The target is 2-iminobutanoate/2-iminopropanoate deaminase from Conexibacter: MSGSRPERREATAPPTAPGPAGPYSSAIVSGGFLFLAGQAAITPEGAIVRGTIEEQTEMTLANLAAVAEAAGADLRDAVKVTVYLTDIALWARMNTVYARWFDDPKPVRTVVACELNGFDVEIDAIVAVRS

The starting design is a 74-residue minibinder: MKLRIRGELSRIIAELRRALEEADEEEAAAIRKALSSLERLDEDVKEEGMEIPEMEIELYRDSDGRAKITITVH

Predicted structure:
Amino acid sequence: MSGSRPERREATAPPTAPGPAGPYSSAIVSGGFLFLAGQAAITPEGAIVRGTIEEQTEMTLANLAAVAEAAGADLRDAVKVTVYLTDIALWARMNTVYARWFDDPKPVRTVVACELNGFDVEIDAIVAVRS
Amino acid sequence: MKLRIRGELSRIIAELRRALEEADEEEAAAIRKALSSLERLDEDVKEEGMEIPEMEIELYRDSDGRAKITITVH
Repeated sequence: MSGSRPERREATAPPTAPGPAGPYSSAIVSGGFLFLAGQAAITPEGAIVRGTIEEQTEMTLANLAAVAEAAGADLRDAVKVTVYLTDIALWARMNTVYARWFDDPKPVRTVVACELNGFDVEIDAIVAVRS
Repeated sequence: MKLRIRGELSRIIAELRRALEEADEEEAAAIRKALSSLERLDEDVKEEGMEIPEMEIELYRDSDGRAKITITVH
């Protein structure tokens, strides 16, 4: 019975990070990894912060870190990160903040320029977790 | 047109400038917007002393027939 479905466990966002704004989980643990839903510069109360790209990147990574911590994981153990930017011109400035959040070896990464809904950066991550 | 370019930033900028010569109005608008962003990126990377990895750019038409450019970097 227990082997007939893949094991997956939801991790709920803490009060210090925004919760889901739609039909999705903030995080799922499966297969030795934590899968984090995308985060942006949004306060725990759900307000979009319209700051500099540096301010938005800092808040976005802080939100991911808060959800990871609540799940018993550490964002610094990320293995893969995806960054979405409204404008690729923001890449260098985004990196000035991003670089402080990860130690070597850095997670594998893709950065994509695309439209976003009210903010200039969104980030998701896959984090290694202890079995 | 369909256009996919992979390479260093300076090569991508040069290729997009060449593509403008053959672009229709909508394609040209998308290309000019991408060039503006890439040229600002080039300035910022040089000022910060950063190295930027090779990029991929694709010009295509979406499901509504609008010209779009996607940009991927690591």

The site has two parts: a target helix carrying Ile88, Trp91 and Ala92, and a target strand running from Arg109 to Ala113. The binder lays its second helix and the following loop against the first part, and pairs its third strand with the other through backbone hydrogen bonds. All structures are computed, and every outcome comes from comparing predicted interfaces, with nothing measured. Each mutant is made from, and judged against, the best design so far, called the working design.

What does glutamine in place of Met50 do to the binder's affinity for the target?

Result: It raises predicted affinity. In the binder's loop, methionine simply rests against target Ala92. Glutamine keeps that contact and adds hydrogen bonds to the target's Ala92 backbone and to Asn95. These probably outweigh the loss of a salt bridge between binder Arg40 and target Asp87. Gln50 joins the working design.

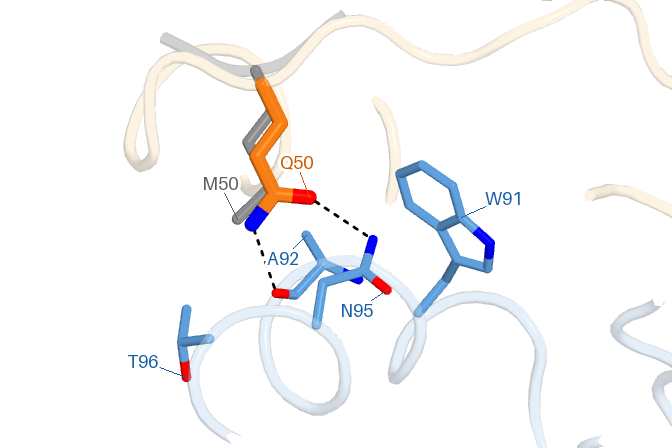
Glutamine (orange) in place of Met50 (gray), with target Trp91, Ala92, Asn95 and Thr96 in blue. These views use one predicted model apiece and draw its polar contacts as dashes; some don't hold up in repeat predictions, and the text doesn't count them.

With isoleucine in place of Val73, does the binder become less sticky toward the target?

Result: No, it is predicted to be about equally sticky. Both residues, on the binder's third strand, touch target Trp91 and Val111 and pair with the Val111 backbone. Isoleucine also reaches target Ile88, to no apparent benefit, so valine stays.

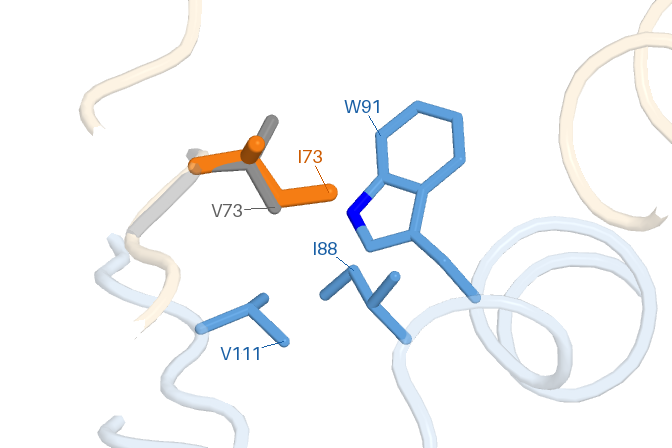
Isoleucine in place of Val73, with target Ile88, Trp91 and Val111.

Is threonine in place of Val73 a gain, a loss or neutral for binding?

Result: A large predicted gain. Threonine keeps valine's contacts with target Trp91 and Val111, including the backbone pairing, while binder His74 comes away from target Thr110. Trading a methyl for a hydroxyl may suit a partly polar spot, but no new hydrogen bond appears, and the contacts do not explain the gain. Thr73 is carried forward.

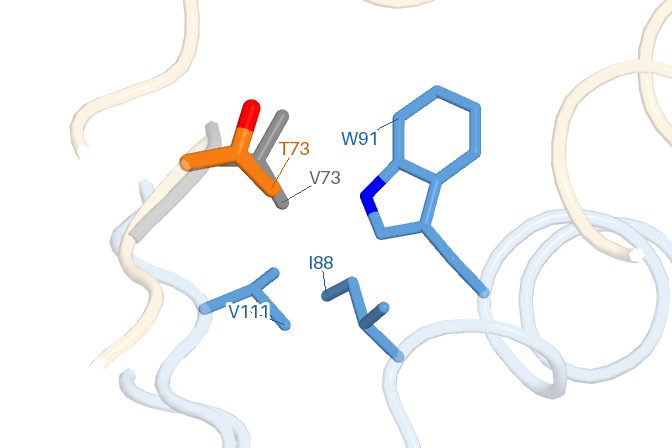
Threonine in place of Val73, with target Ile88, Trp91 and Val111.

What does tyrosine in place of Thr73 do to binding?

Result: It greatly weakens predicted binding. Threonine fits against target Trp91 and Val111, whereas the tyrosine mutant cannot be placed reliably on the target. The ring may be too bulky to let the strands pair. Threonine stays.

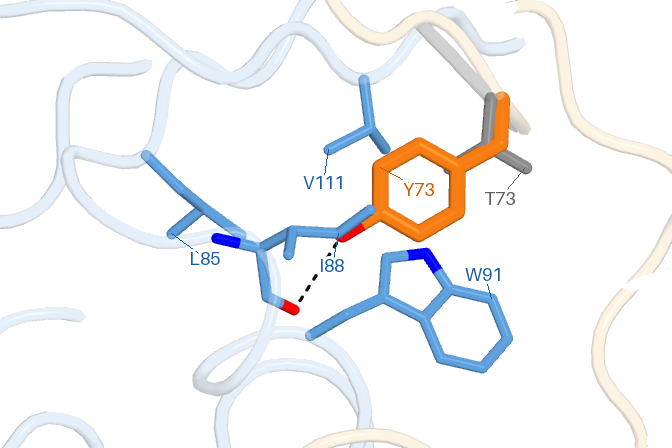
Tyrosine in place of Thr73, with target Leu85, Ile88, Trp91 and Val111.

How does valine in place of Asp44 affect the binder's affinity?

Result: It lowers predicted affinity. Aspartate, on the binder's second helix, only grazes target Ala89, Ala92 and Arg93. Valine settles against Ala92, and binder Leu38, Arg40 and Leu41 gain contacts too, but binder Glu48 loses target Thr96. Extra packing is no guarantee of improvement, and the cause of the decline is unclear. Asp44 is kept.

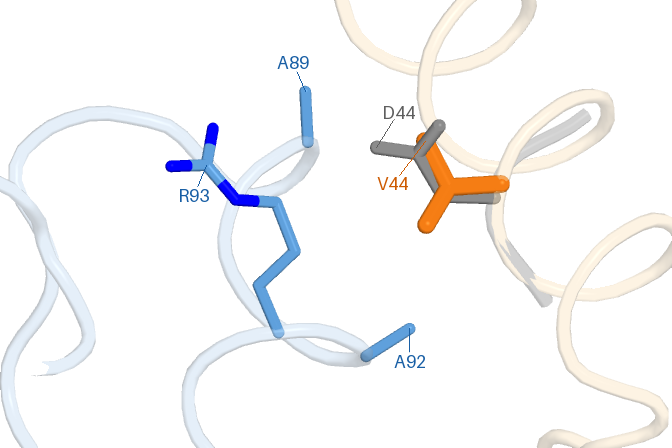
Valine in place of Asp44, with target Ala89, Ala92 and Arg93.

Does asparagine in place of His74 make the binder less sticky?

Result: No, its modelled grip is about the same. The binder's last residue makes a backbone hydrogen bond to target Arg109. Asparagine retains it and adds bonds to target Trp91 and the Arg109 backbone, yet these bring no clear advantage. The working design keeps histidine.

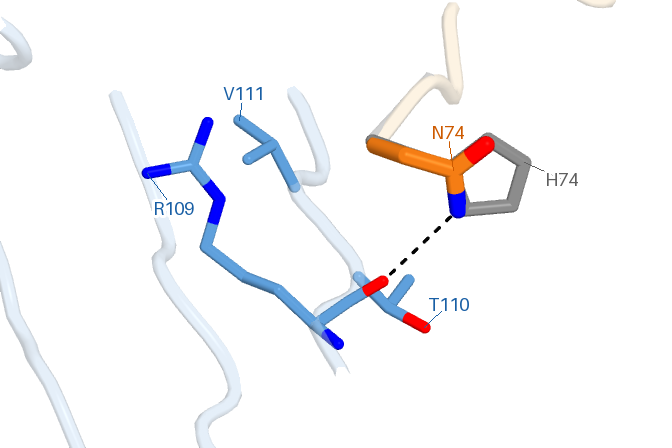
Asparagine in place of His74, with target Arg109, Thr110 and Val111.

Does alanine in place of Met55 count as a gain, a loss or neutral?

Result: A loss in predicted binding. Methionine, on the binder's second strand, brushes target Ile88, while alanine makes no lasting contact with the target. The longer side chain may fill space at the interface or support the binder's own core. Met55 stays.

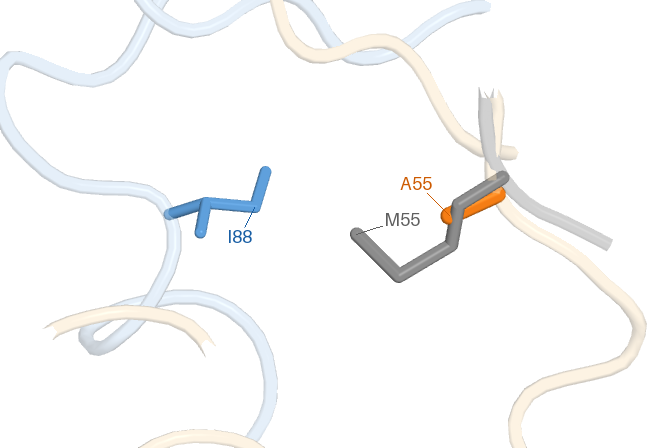
Alanine in place of Met55, with target Ile88.

What happens to binding with arginine in place of Thr72?

Result: Nothing notable; predicted binding holds steady. This threonine on the binder's third strand skims target Thr110, Val111 and Val112. Arginine lies more firmly against Val112, but the cost of ordering a flexible side chain may cancel that benefit. The mutation is not kept.

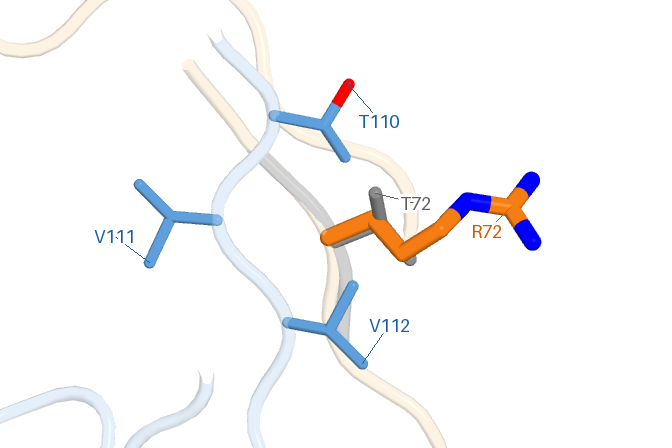
Arginine in place of Thr72, with target Thr110, Val111 and Val112.

What does aspartate in place of Leu38 do to affinity?

Result: It sharply lowers predicted affinity. Leucine, on the binder's second helix, makes only light contact with target Ile88 in the working design, yet the mutant has no dependable bound arrangement. A charge in these greasy surroundings could disturb either the interface or the binder's fold. Leucine remains.

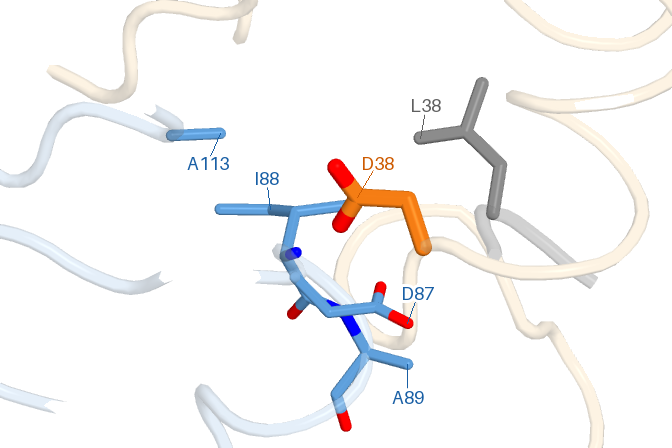
Aspartate in place of Leu38, laid onto the earlier design's pose, with target Asp87, Ile88, Ala89 and Ala113.

With glutamine in place of Glu51, is the binder any less sticky?

Result: No, it is expected to stick about as well. Either residue in this binder loop has only a glancing contact with target Trp91, which suggests that the charge here matters little. The working design is unchanged.

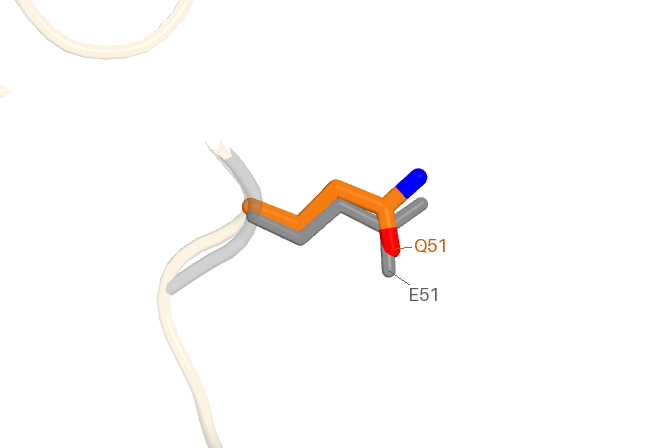
Glutamine in place of Glu51, with no target residue close enough to be drawn.

Gain, loss or neutral: which describes phenylalanine in place of His74?

Result: A loss in computed binding. The backbone hydrogen bond to target Arg109 survives and another forms to target Trp91, while binder Glu48 slips off target Thr96. Since asparagine is tolerated, this end of the binder may prefer a polar side chain. Histidine stays.

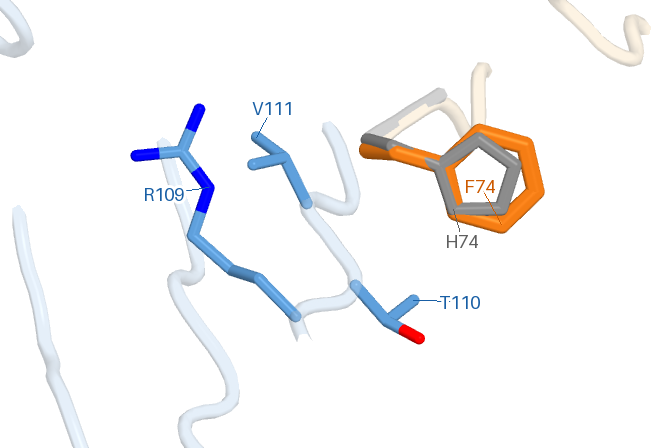
Phenylalanine in place of His74, with target Arg109, Thr110 and Val111.

What does phenylalanine in place of Arg40 do to binding?

Result: It weakens predicted binding. Arginine, on the binder's second helix, leans on target Ala89, close to the like charge of target Arg93. Phenylalanine removes that possible repulsion but hardly reaches Ala89, so a flexible, polar side chain seems to fit better. Arg40 is retained.

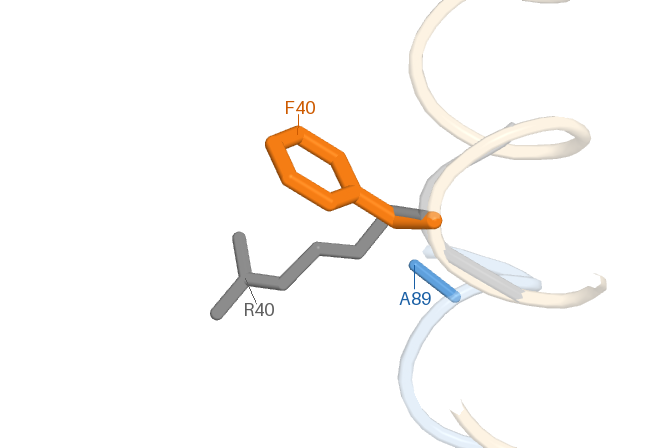
Phenylalanine in place of Arg40, with target Ala89.

How does affinity respond to valine in place of His74?

Result: Predicted affinity falls. Valine makes the same backbone hydrogen bond to target Arg109 as histidine, so the contacts offer no explanation. The outcome does fit a preference for polarity, with both hydrophobic replacements faring worse and asparagine holding level. His74 stays.

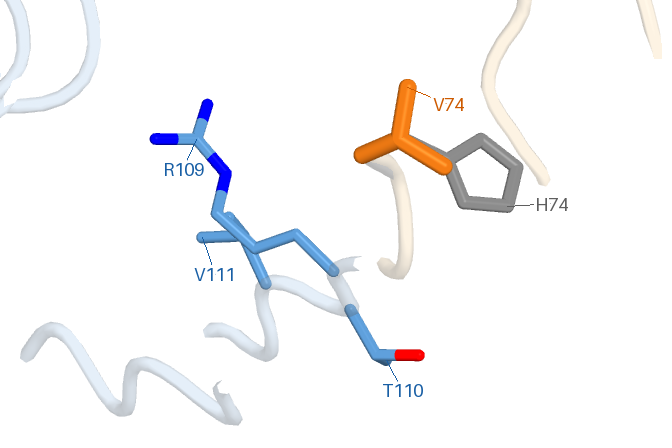
Valine in place of His74, with target Arg109, Thr110 and Val111.

Does the binder lose stickiness with tryptophan in place of Arg40?

Result: Yes, it is predicted to be less sticky. Arginine's contact with target Ala89 dwindles to a light touch, and binder Glu48 loses target Thr96. The poorer fit against Ala89 is shared with phenylalanine, making it the likelier common cause. Arginine stays.

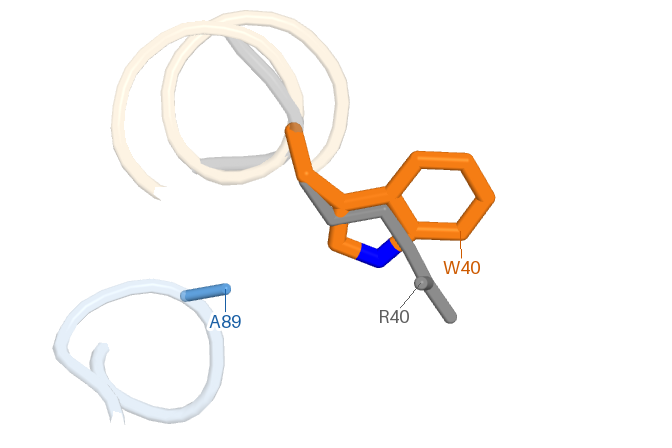
Tryptophan in place of Arg40, with target Ala89.

Is valine in place of Ile5 a gain, a loss or neutral?

Result: Neutral for predicted binding. Neither side chain on the binder's first strand makes sustained contact with the target, and trimming one carbon appears to be tolerated. The working design keeps isoleucine.

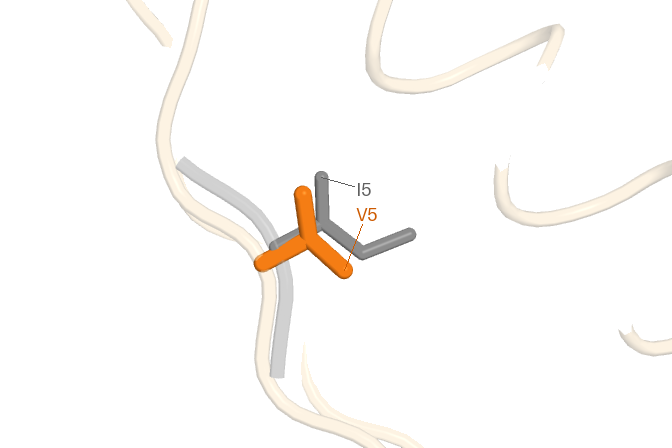
Valine in place of Ile5, with no target residue near enough to be drawn.

What effect does arginine in place of Thr73 have on binding?

Result: It weakens predicted binding severely. Where threonine nestles against target Trp91 and Val111, arginine leaves the binder without a trustworthy placement. As with tyrosine, size is a plausible cause, and here burying a charge could add to the cost. Thr73 remains.

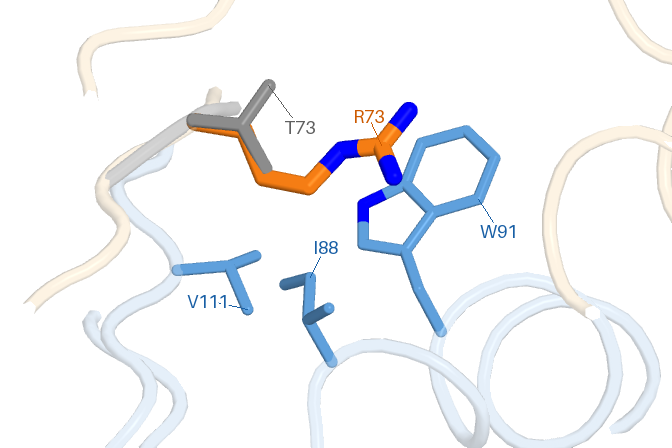
Arginine in place of Thr73, with target Ile88, Trp91 and Val111.

What does leucine in place of Glu48 do to the binder's affinity?

Result: It raises predicted affinity. Glutamate, on the binder's second helix, rests only on target Thr96. Leucine spreads across target Ala92, Arg93 and Thr96, although binder Leu41 loses its contact with target Ile88. A branched hydrophobic side chain probably covers the nonpolar parts of this helix face better. Leu48 joins the working design.

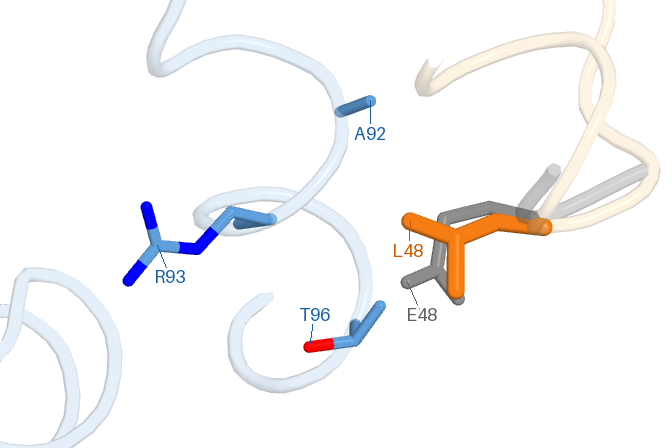
Leucine in place of Glu48, with target Ala92, Arg93 and Thr96.

With isoleucine in place of Thr73, does the binder become less sticky?

Result: Yes, it is predicted to be far less sticky. Isoleucine preserves the contacts with target Trp91 and Val111 and adds target Ile88. Elsewhere, binder Leu41 regains Ile88, binder His74 meets target Thr110, and binder Lys68 forms a salt bridge with target Glu115, while binder Met55 loses Ile88. These shifts do not readily explain the drop, but it agrees with the earlier mutants: isoleucine is about as good as valine, and threonine is much better. Threonine stays.

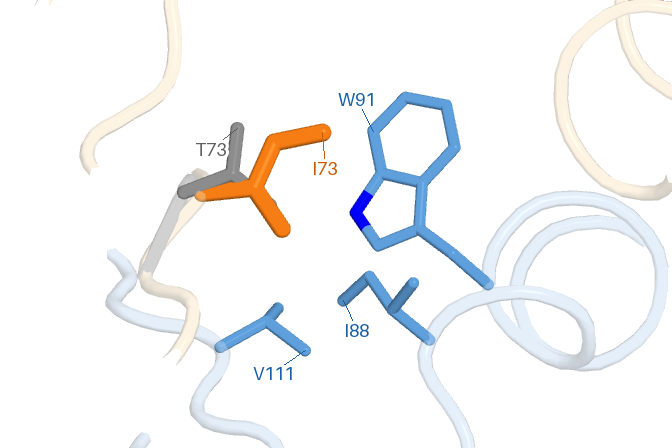
Isoleucine in place of Thr73, with target Ile88, Trp91 and Val111.

The best design overall carries leucine in place of Glu48, glutamine in place of Met50 and threonine in place of Val73. It is predicted to bind far better than the starting design, and its interface is modelled with confidence.

Its sequence is: MKLRIRGELSRIIAELRRALEEADEEEAAAIRKALSSLERLDEDVKELGQEIPEMEIELYRDSDGRAKITITTH

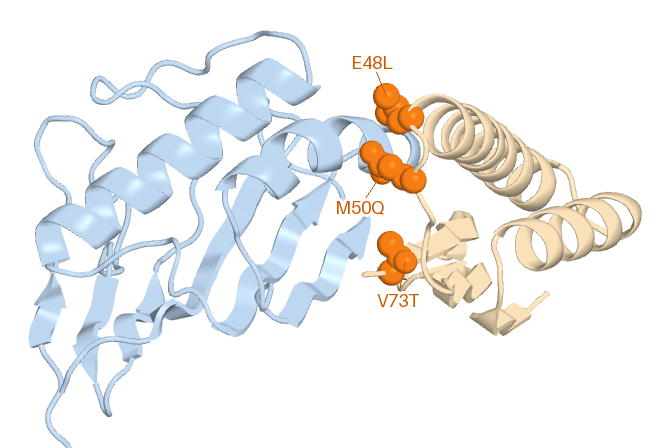
The final complex, with the target in pale blue, the binder in pale orange and the side chains that differ from the start as orange spheres.

So what does this target want from a binder? The predictions favor hydrophobic cover for its helix and backbone pairing with its strand. Binder Leu41, Val45, Ile52, Pro53 and Thr73 gather around target Trp91, while binder Met55 and Ile71 cover target Ile88. The backbones of binder Ile71, Thr73 and His74 form hydrogen bonds with target Ala113, Val111 and Arg109, respectively, and binder Ser37 bonds to target Asp87.

Among the binder's side chains, the strongest predicted preference is for small, polar threonine at position 73. Leucine is favored at 48, where it spans target Ala92, Arg93 and Thr96, and glutamine at 50, where it bonds to the target's Ala92 backbone and Asn95. Position 74 does best with a polar residue, either histidine or asparagine.

The predictions argue most strongly against bulky or purely hydrophobic residues at binder position 73 and aspartate at 38. They also disfavor aromatic rings at 40, valine at 44, alanine at 55, and phenylalanine or valine at 74. Added contacts alone are a poor guide, since several mutants gain them and fare no better, or worse.